Redesigning a nanobody against a bacterial endonuclease

The nanobody in this study covers a patch of a bacterial endonuclease made up of a beta strand, part of a neighbouring strand and the end of the chain. The structures and binding outcomes described here come from prediction, and none has been measured.

Target sequence: MYFAYVLKNKNSGKYYHGHTDNLARRLFEHNEEKRHYAGVRGPWEIVYYEEFSTRSEAMEREKFFKGGSGREFLKNILNK

Starting nanobody: DVQLVESGGGLVQPGGSLRLSCAASGRTLSTGAVGWFRQAPGKEREFVVAISGSGLPLDAVSLEGRFTISRDNAKNTVYLQINSLRPEDTAVYYCASTSQNSRGGSVYENFYAYWGQGTLVTVSS

Predicted starting complex, target first:
Amino acid sequence: MYFAYVLKNKNSGKYYHGHTDNLARRLFEHNEEKRHYAGVRGPWEIVYYEEFSTRSEAMEREKFFKGGSGREFLKNILNK
Amino acid sequence: DVQLVESGGGLVQPGGSLRLSCAASGRTLSTGAVGWFRQAPGKEREFVVAISGSGLPLDAVSLEGRFTISRDNAKNTVYLQINSLRPEDTAVYYCASTSQNSRGGSVYENFYAYWGQGTLVTVSS
Repeated sequence: MYFAYVLKNKNSGKYYHGHTDNLARRLFEHNEEKRHYAGVRGPWEIVYYEEFSTRSEAMEREKFFKGGSGREFLKNILNK
Repeated sequence: DVQLVESGGGLVQPGGSLRLSCAASGRTLSTGAVGWFRQAPGKEREFVVAISGSGLPLDAVSLEGRFTISRDNAKNTVYLQINSLRPEDTAVYYCASTSQNSRGGSVYENFYAYWGQGTLVTVSS
């Protein structure tokens, strides 16, 4: 089972898009205290995810989220 | 026609527990995500917990694991177990479900297409 996911930073409100085979492990890695990503430190929380049978599908969905159409899709579902 | 009916609310003392039920008719709940939301008087409705079609739970971190979701596919019912109840948990609790083609889960209300009428939980001393 693979996931394309969206995190929201609780302090800055910034979003992060990724894919993984283990949501809990990946969230822990993002929230590790010594970890900075693009200069932004946790805490992060999962606000959205989609499930896939293959890594390839999850990777393609992550790429979609980062493009223009994907950003518009996420804007519509991440509203409130 | 899809209907979600919450039940199990009531008056309970602090420290108590309740189990809420969300029974569905008109569709099978196991084909999509089911979420629980709550609205306290004078406040915006907020996310509590959800379970995906595959059974993966997603819960609000601020609730400190006191809220557990489960699903009984044979009864087409989703449960919310609420433990260690506090006065601030007083709210109307709503069950919500996605359309049949949804995969995954979300903390956001607009992810969910069908909503129940709610069941009131009152926590008093």

Residues are numbered sequentially along each chain, without an antibody numbering scheme. The binder's CDR3 loop pairs backbone to backbone with target Val47 and Tyr49 and reaches the tail, from Asn76 to Lys80. Its CDR2 loop meets target Phe3, Ile46, Tyr49 and Glu51. Each design introduces replacements into the reference, the best binder so far, and is compared with it.

The first design changes leucine 56 to isoleucine, glycine 104 to alanine and valine 107 to arginine. Leu56 rests on target Phe3 and Tyr49, Gly104 grazes Tyr49, Glu50 and Glu51, and Val107 pairs with the backbone of Val47. The predicted grip on the target tightens. Ile56 adds contact with target Glu51, Ala104 settles against Tyr48 and Glu50, and Arg107 forms a salt bridge with Glu45 while keeping the pairing. Fuller packing and charge attraction may both contribute. This design becomes the reference.

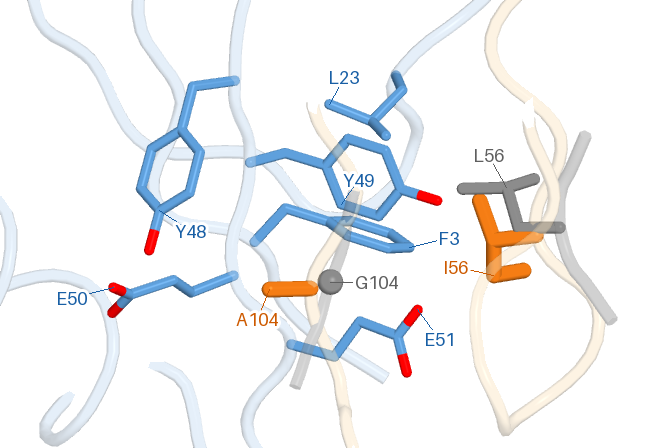
Leucine 56 to isoleucine and glycine 104 to alanine near target Phe3, Tyr48, Tyr49, Glu50 and Glu51, with old side chains gray, new ones orange and target residues blue. In every panel, a dashed line is a polar contact in that particular model; some don't hold up in repeat predictions, and the text doesn't count them.

Next come serine 54 to phenylalanine, leucine 58 to aspartate and serine 106 to alanine. Ser54 hydrogen-bonds to target Glu51, Leu58 lies against Ile46 and Tyr49, and Ser106 touches Tyr48. Should these be adopted, the target is expected to be held far more weakly. No reliable arrangement of the complex emerges. Phenylalanine cannot supply serine's hydrogen bond, and aspartate brings charge to a nonpolar patch, so either could be responsible.

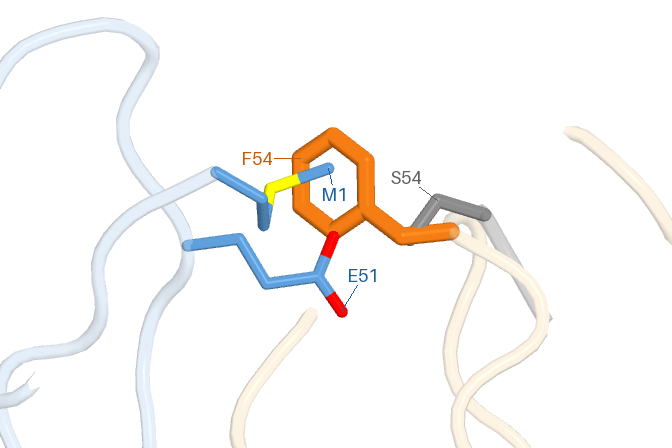
Serine 54 to phenylalanine, overlaid on the reference pose, near target Met1 and Glu51.

Another design changes glycine 105 to leucine and arginine 107 to isoleucine. Gly105 pairs with the backbone of target Tyr49, while Arg107 pairs with Val47 and bridges to Glu45. The model says the interface strengthens. Both pairings survive, Leu105 adds side-chain contact with target Tyr49, and Ile107 sits against Val47. The salt bridge is evidently dispensable here, perhaps because an exposed charge pair yields less than added nonpolar packing. This is the new reference.

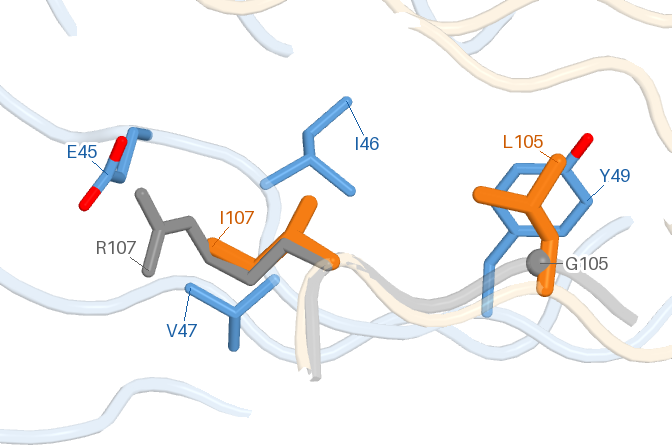
Arginine 107 to isoleucine and glycine 105 to leucine beside target Glu45, Val47 and Tyr49.

Glycine 32 to isoleucine, serine 102 to threonine and alanine 104 to serine follow. Only Ala104 has steady target contacts, with Tyr48 and Glu50. Predicted binding improves over the reference. Ser104 keeps the same neighbours, and Ile32 and Thr102 remain without steady contact. Elsewhere, binder Val61 meets target Glu45, and binder Tyr108 loses Lys80. These contacts do not clearly explain the gain, though the loops may be better supported. All three replacements enter the reference.

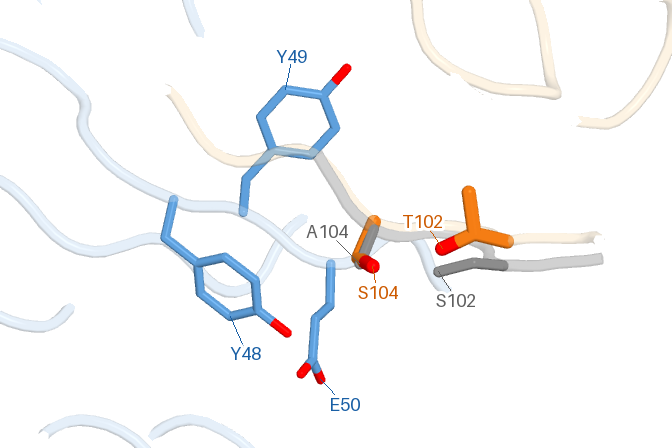
Alanine 104 to serine and serine 102 to threonine, with target Tyr48, Tyr49 and Glu50.

The next replacements are isoleucine 56 to valine, serine 106 to threonine and alanine 113 to aspartate. Ile56 touches target Phe3 and Tyr49, Ser106 skims Val47, Tyr48 and Ile77, and Ala113 has no steady partner. Set against the reference, this variant is a weaker binder in the model and is dropped. Val56 keeps the same contacts and Thr106 leans on target Tyr48, but binder Asn110 loses a hydrogen bond to the backbone of target Asn79. That loss, or valine's smaller surface, may account for the decline.

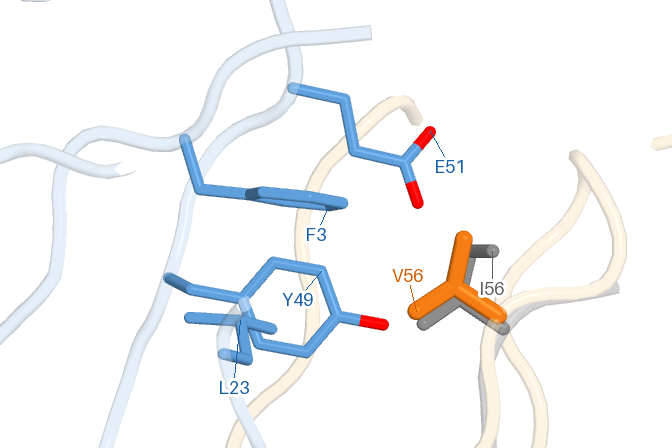
Isoleucine 56 to valine among target Phe3, Leu23, Tyr49 and Glu51.

Consider leucine 58 to arginine, serine 104 to lysine and isoleucine 107 to glutamine. The old residues touch target Ile46 and Tyr49, Tyr48 and Glu50, and Val47, respectively. The computed grip loosens sharply, and the binder finds no convincing placement. Long polar side chains probably suit this partly nonpolar strand poorly. Since position 107 has already accommodated arginine, suspicion falls somewhat more on the other two.

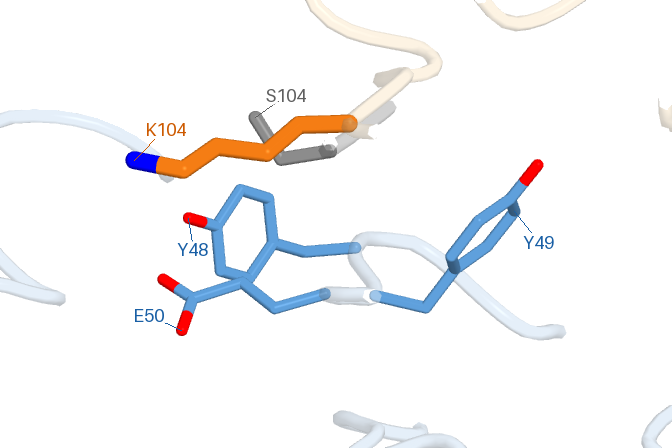
Serine 104 to lysine, overlaid on the reference pose, near target Tyr48, Tyr49 and Glu50.

A further design changes isoleucine 56 to alanine, leucine 105 to aspartate and asparagine 110 to serine. Ile56 and Leu105 both contact target Tyr49, and Asn110 hydrogen-bonds to the backbone of Asn76 and Asn79. With these adopted, the target is predicted to be held much more weakly. The model settles on no dependable complex. A plausible reading is that target Tyr49 loses nonpolar cover from two directions, while the shorter serine may fail to reach the tail.

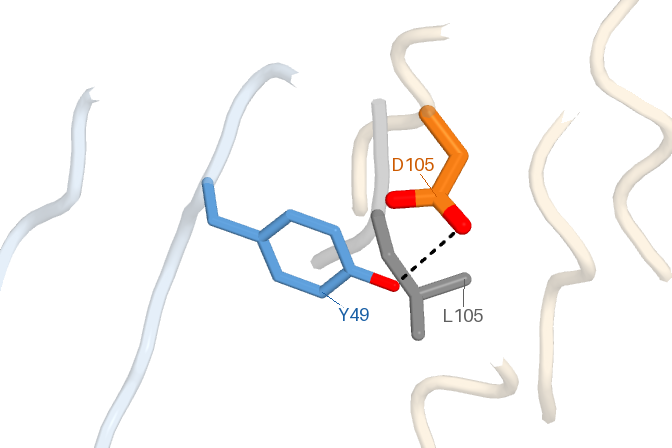
Leucine 105 to aspartate beside target Tyr49.

Then come serine 54 to asparagine, leucine 58 to phenylalanine and tyrosine 108 to serine. Ser54 bonds to target Glu51, Leu58 touches Ile46 and Tyr49, and Tyr108 spans Val47, Leu78 and Asn79. According to the model, the interface weakens greatly. Asn54 and Phe58 keep their predecessors' partners. Ser108 touches target Leu78 and bonds to the backbone of Ile77 but gives up Val47 and Asn79, and binder Ile56 loses Tyr49. Removing the ring between strand and tail is probably costly, and the bulkier Phe58 may displace CDR2.

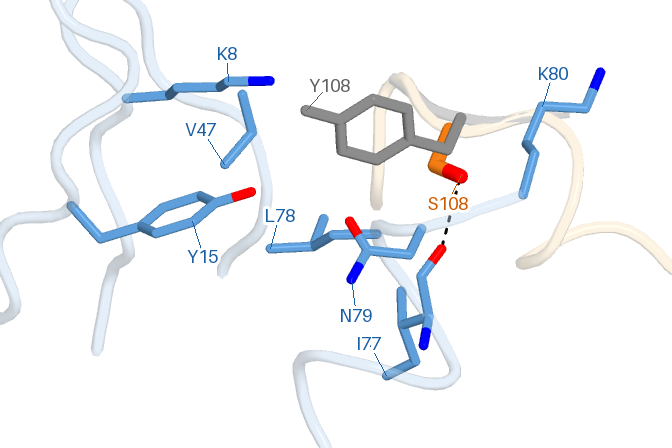
Tyrosine 108 to serine near target Val47, Ile77, Leu78 and Asn79.

The next design combines serine 52 to isoleucine, serine 104 to methionine and isoleucine 107 to valine. Ser52 hydrogen-bonds to target Glu51, Ser104 touches Tyr48 and Glu50, and Ile107 lies along Val47. Modelled binding deteriorates relative to the reference. Met104 and Val107 retain those contacts, whereas Ile52 exchanges the hydrogen bond for contact with target Tyr49. Depriving the glutamate of a hydroxyl partner is the most visible likely cost.

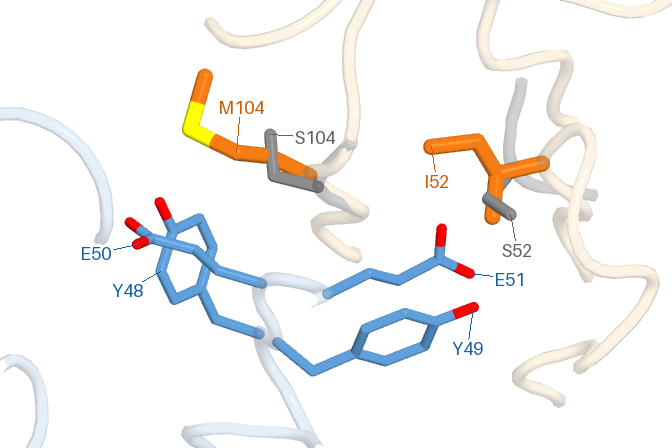
Serine 104 to methionine and serine 52 to isoleucine near target Tyr48, Tyr49, Glu50 and Glu51.

Now take serine 52 to tyrosine, leucine 58 to glutamate and arginine 103 to glutamate. Ser52 bonds to target Glu51, Arg103 pairs with its backbone, and Leu58 covers Ile46 and Tyr49. This variant is predicted to be a far weaker binder than the reference, and its position on the target is unresolved. The target strand already carries Glu45, Glu50 and Glu51, so added negative charge may be repelled.

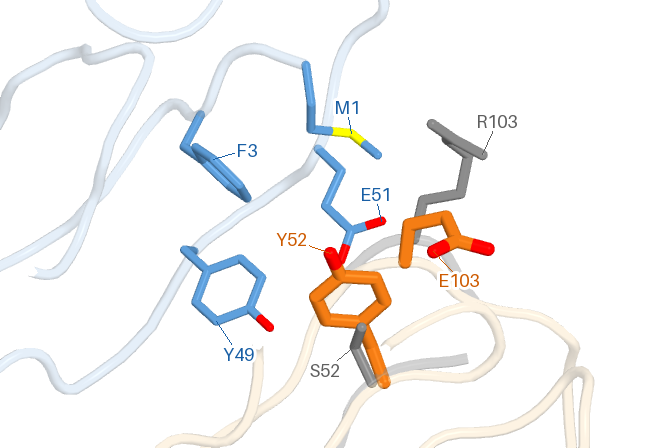
Arginine 103 to glutamate and serine 52 to tyrosine, overlaid on the reference pose, near target Phe3, Tyr49 and Glu51.

The same positions, with the same starting contacts, next undergo serine 52 to tyrosine, leucine 58 to arginine and arginine 103 to lysine. The predicted grip loosens markedly. Tyr52 bonds to target Glu51, Arg58 bonds to the backbone of Ile46, and Lys103 keeps the pairing. However, binder Ser54 loses target Glu51, binder Ile56 loses its packing against Tyr49, and binder Val61 leaves Glu45. Large side chains in CDR2 seem to win contacts at their neighbours' expense, so charge repulsion is unlikely to be the only hazard here.

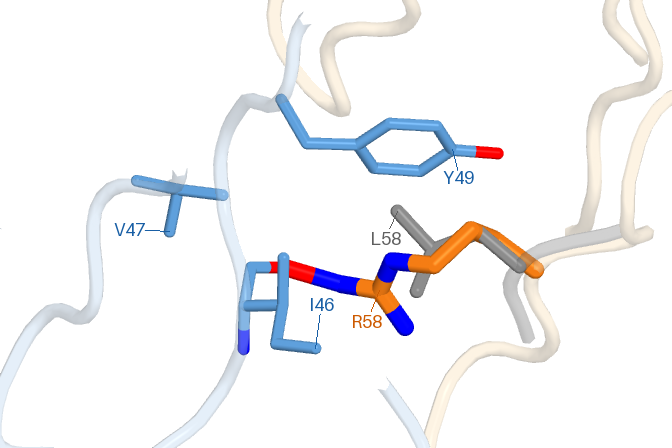
Leucine 58 to arginine beside target Ile46, Val47 and Tyr49.

Another design changes serine 54 to threonine and asparagine 101 to proline. Ser54 bonds to target Glu51, and Asn101 has no steady contact. Should these be adopted, the target is expected to be held about equally tightly. Thr54 preserves the hydrogen bond and adds some packing against Glu51, while Pro101 stays clear of the target. A small hydroxyl side chain appears sufficient at position 54. The reference is unchanged.

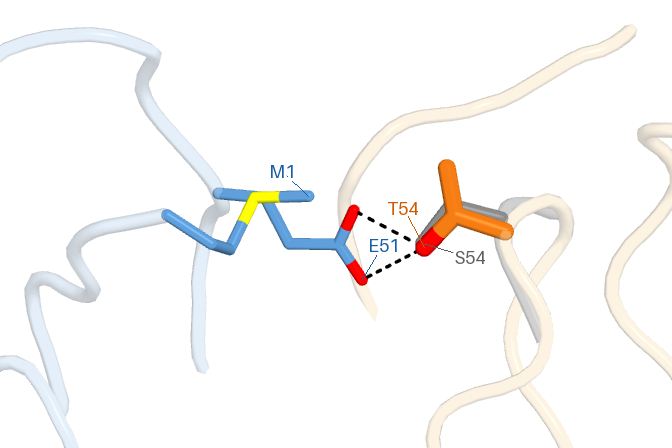
Serine 54 to threonine near target Met1 and Glu51.

Serine 104 to methionine, serine 106 to threonine and tyrosine 108 to arginine come next. Ser104 touches target Tyr48 and Glu50, Ser106 brushes the strand and Ile77, and Tyr108 contacts Val47, Leu78 and Asn79. The model indicates a much weaker interface. Met104 keeps its neighbours, and Thr106 bonds to the backbone of target Val47. Arg108 holds on to target Leu78 but loses Val47 and Asn79, and it lies close to the positive Lys8. Repulsion may compound the loss of the aromatic ring.

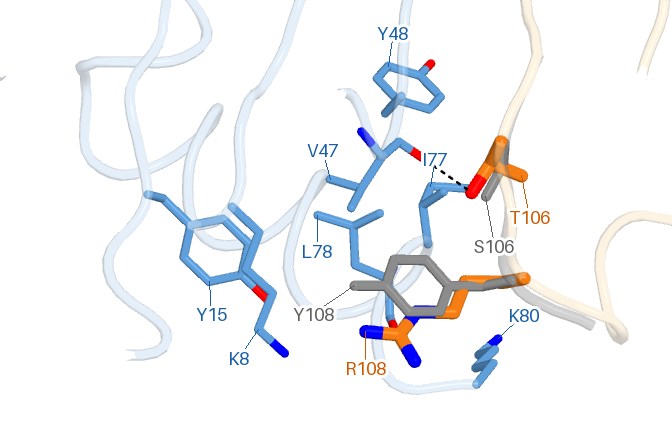
Tyrosine 108 to arginine and serine 106 to threonine near target Lys8, Val47, Tyr48 and Leu78.

The following design changes leucine 58 to arginine, serine 106 to tyrosine and isoleucine 107 to tryptophan. Leu58 contacts target Ile46 and Tyr49, Ser106 only grazes the target, and Ile107 pairs with Val47. Computed binding deteriorates steeply, with no trustworthy pose. Adjacent large rings may obstruct the close approach that backbone pairing needs, although Arg58 also appears in other poorly faring designs.

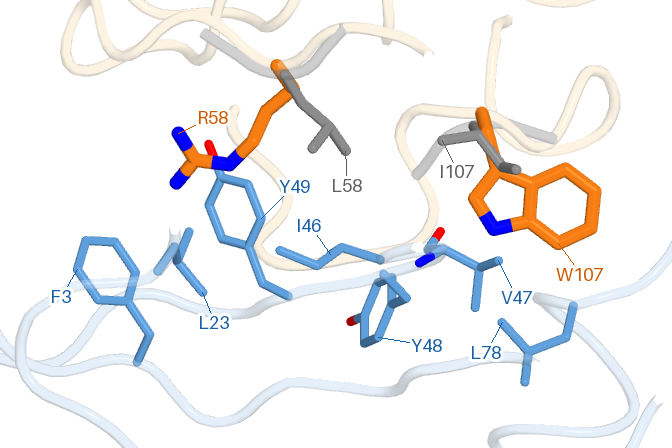
Isoleucine 107 to tryptophan and leucine 58 to arginine, overlaid on the reference pose, near target Ile46, Val47, Tyr48 and Tyr49.

Leucine 58 to tyrosine is then paired with serine 104 to methionine. Leu58 sits on target Ile46 and Tyr49, and Ser104 on Tyr48 and Glu50. Beside the reference, this variant is a weaker predicted binder. Met104 keeps its contacts. Tyr58 reaches target Leu27 and bonds to the backbone of Ile46 but leaves Tyr49, and binder Ile56 and Val61 lose packing too. As with phenylalanine and arginine, extra bulk at position 58 seems to disturb its neighbours, though methionine may share the blame.

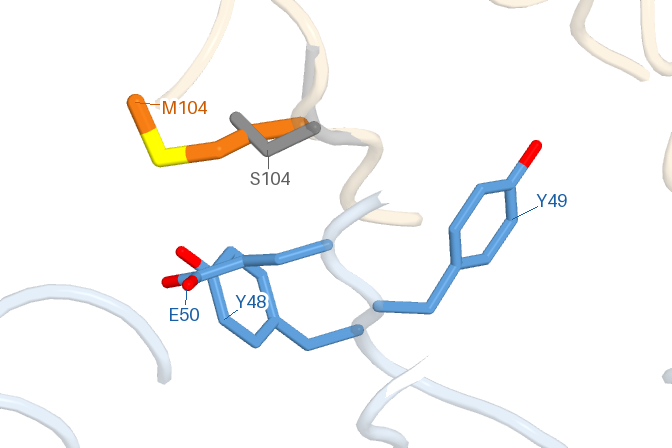
Serine 104 to methionine near target Tyr48, Tyr49 and Glu50.

Another design changes serine 99 to alanine and asparagine 101 to proline. Neither old residue touches the target steadily. The modelled grip neither tightens nor loosens appreciably. The new residues also lack steady contacts, which suggests that this part of CDR3 tolerates some change. The reference stays.

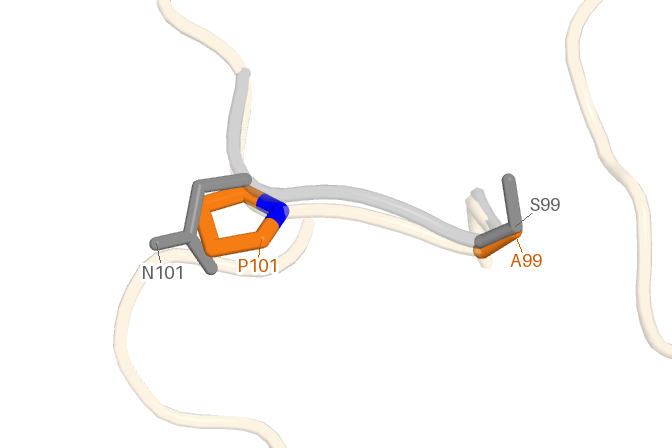
Serine 99 to alanine and asparagine 101 to proline, with no target residue close enough to be drawn.

Next are threonine 28 to serine, leucine 105 to alanine and isoleucine 107 to valine. Thr28 has no steady contact, while Leu105 and Ile107 pair with and lie against target Tyr49 and Val47, respectively. If these are adopted, the target is predicted to be held more weakly. Ala105 and Val107 keep the same partners, and a few contacts appear elsewhere. The contacts alone do not explain the decline, but the smaller side chains probably bury less nonpolar surface.

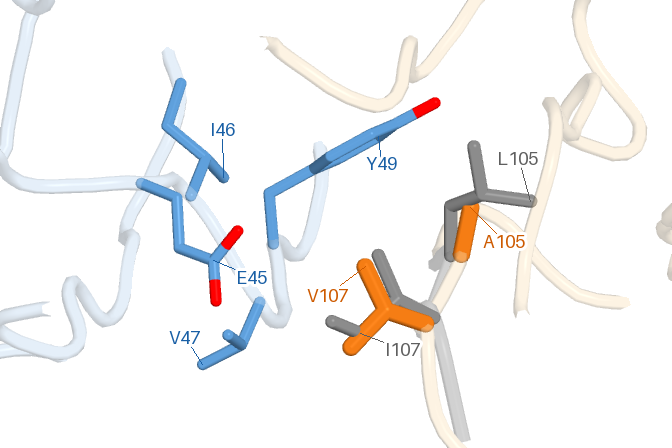
Leucine 105 to alanine and isoleucine 107 to valine beside target Val47 and Tyr49.

The best design overall is therefore the fourth. It differs from the start by Ile32, Ile56, Thr102, Ser104, Leu105 and Ile107, and it is predicted to bind far better, with a confidently modelled interface.

Final nanobody: DVQLVESGGGLVQPGGSLRLSCAASGRTLSTIAVGWFRQAPGKEREFVVAISGSGIPLDAVSLEGRFTISRDNAKNTVYLQINSLRPEDTAVYYCASTSQNTRSLSIYENFYAYWGQGTLVTVSS

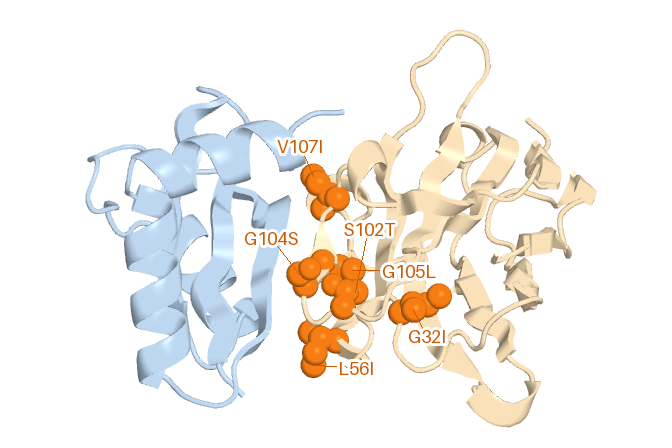
The final complex, with the target pale blue, the binder pale orange and side chains that differ from the start shown as orange spheres.

For this target, the predictions favor a CDR3 whose positions 103, 105 and 107 pair with the backbone of target Glu51, Tyr49 and Val47. Medium-sized aliphatic side chains, as in binder Ile56, Leu58, Leu105 and Ile107, cover target Phe3, Ile46, Val47 and Tyr49. Small hydroxyl residues at binder positions 52 and 54 serve target Glu51, and serine suits position 104. At the target's tail, the predictions favor keeping binder Tyr108 for packing and Asn110 for hydrogen bonds to the backbone.

They disfavor large side chains at binder positions 52, 58 and 104, negative charge facing the target strand, positive charge near target Lys8, and trimming of the aliphatic contacts. Because the replacements were made in groups, these preferences for individual positions remain inferences.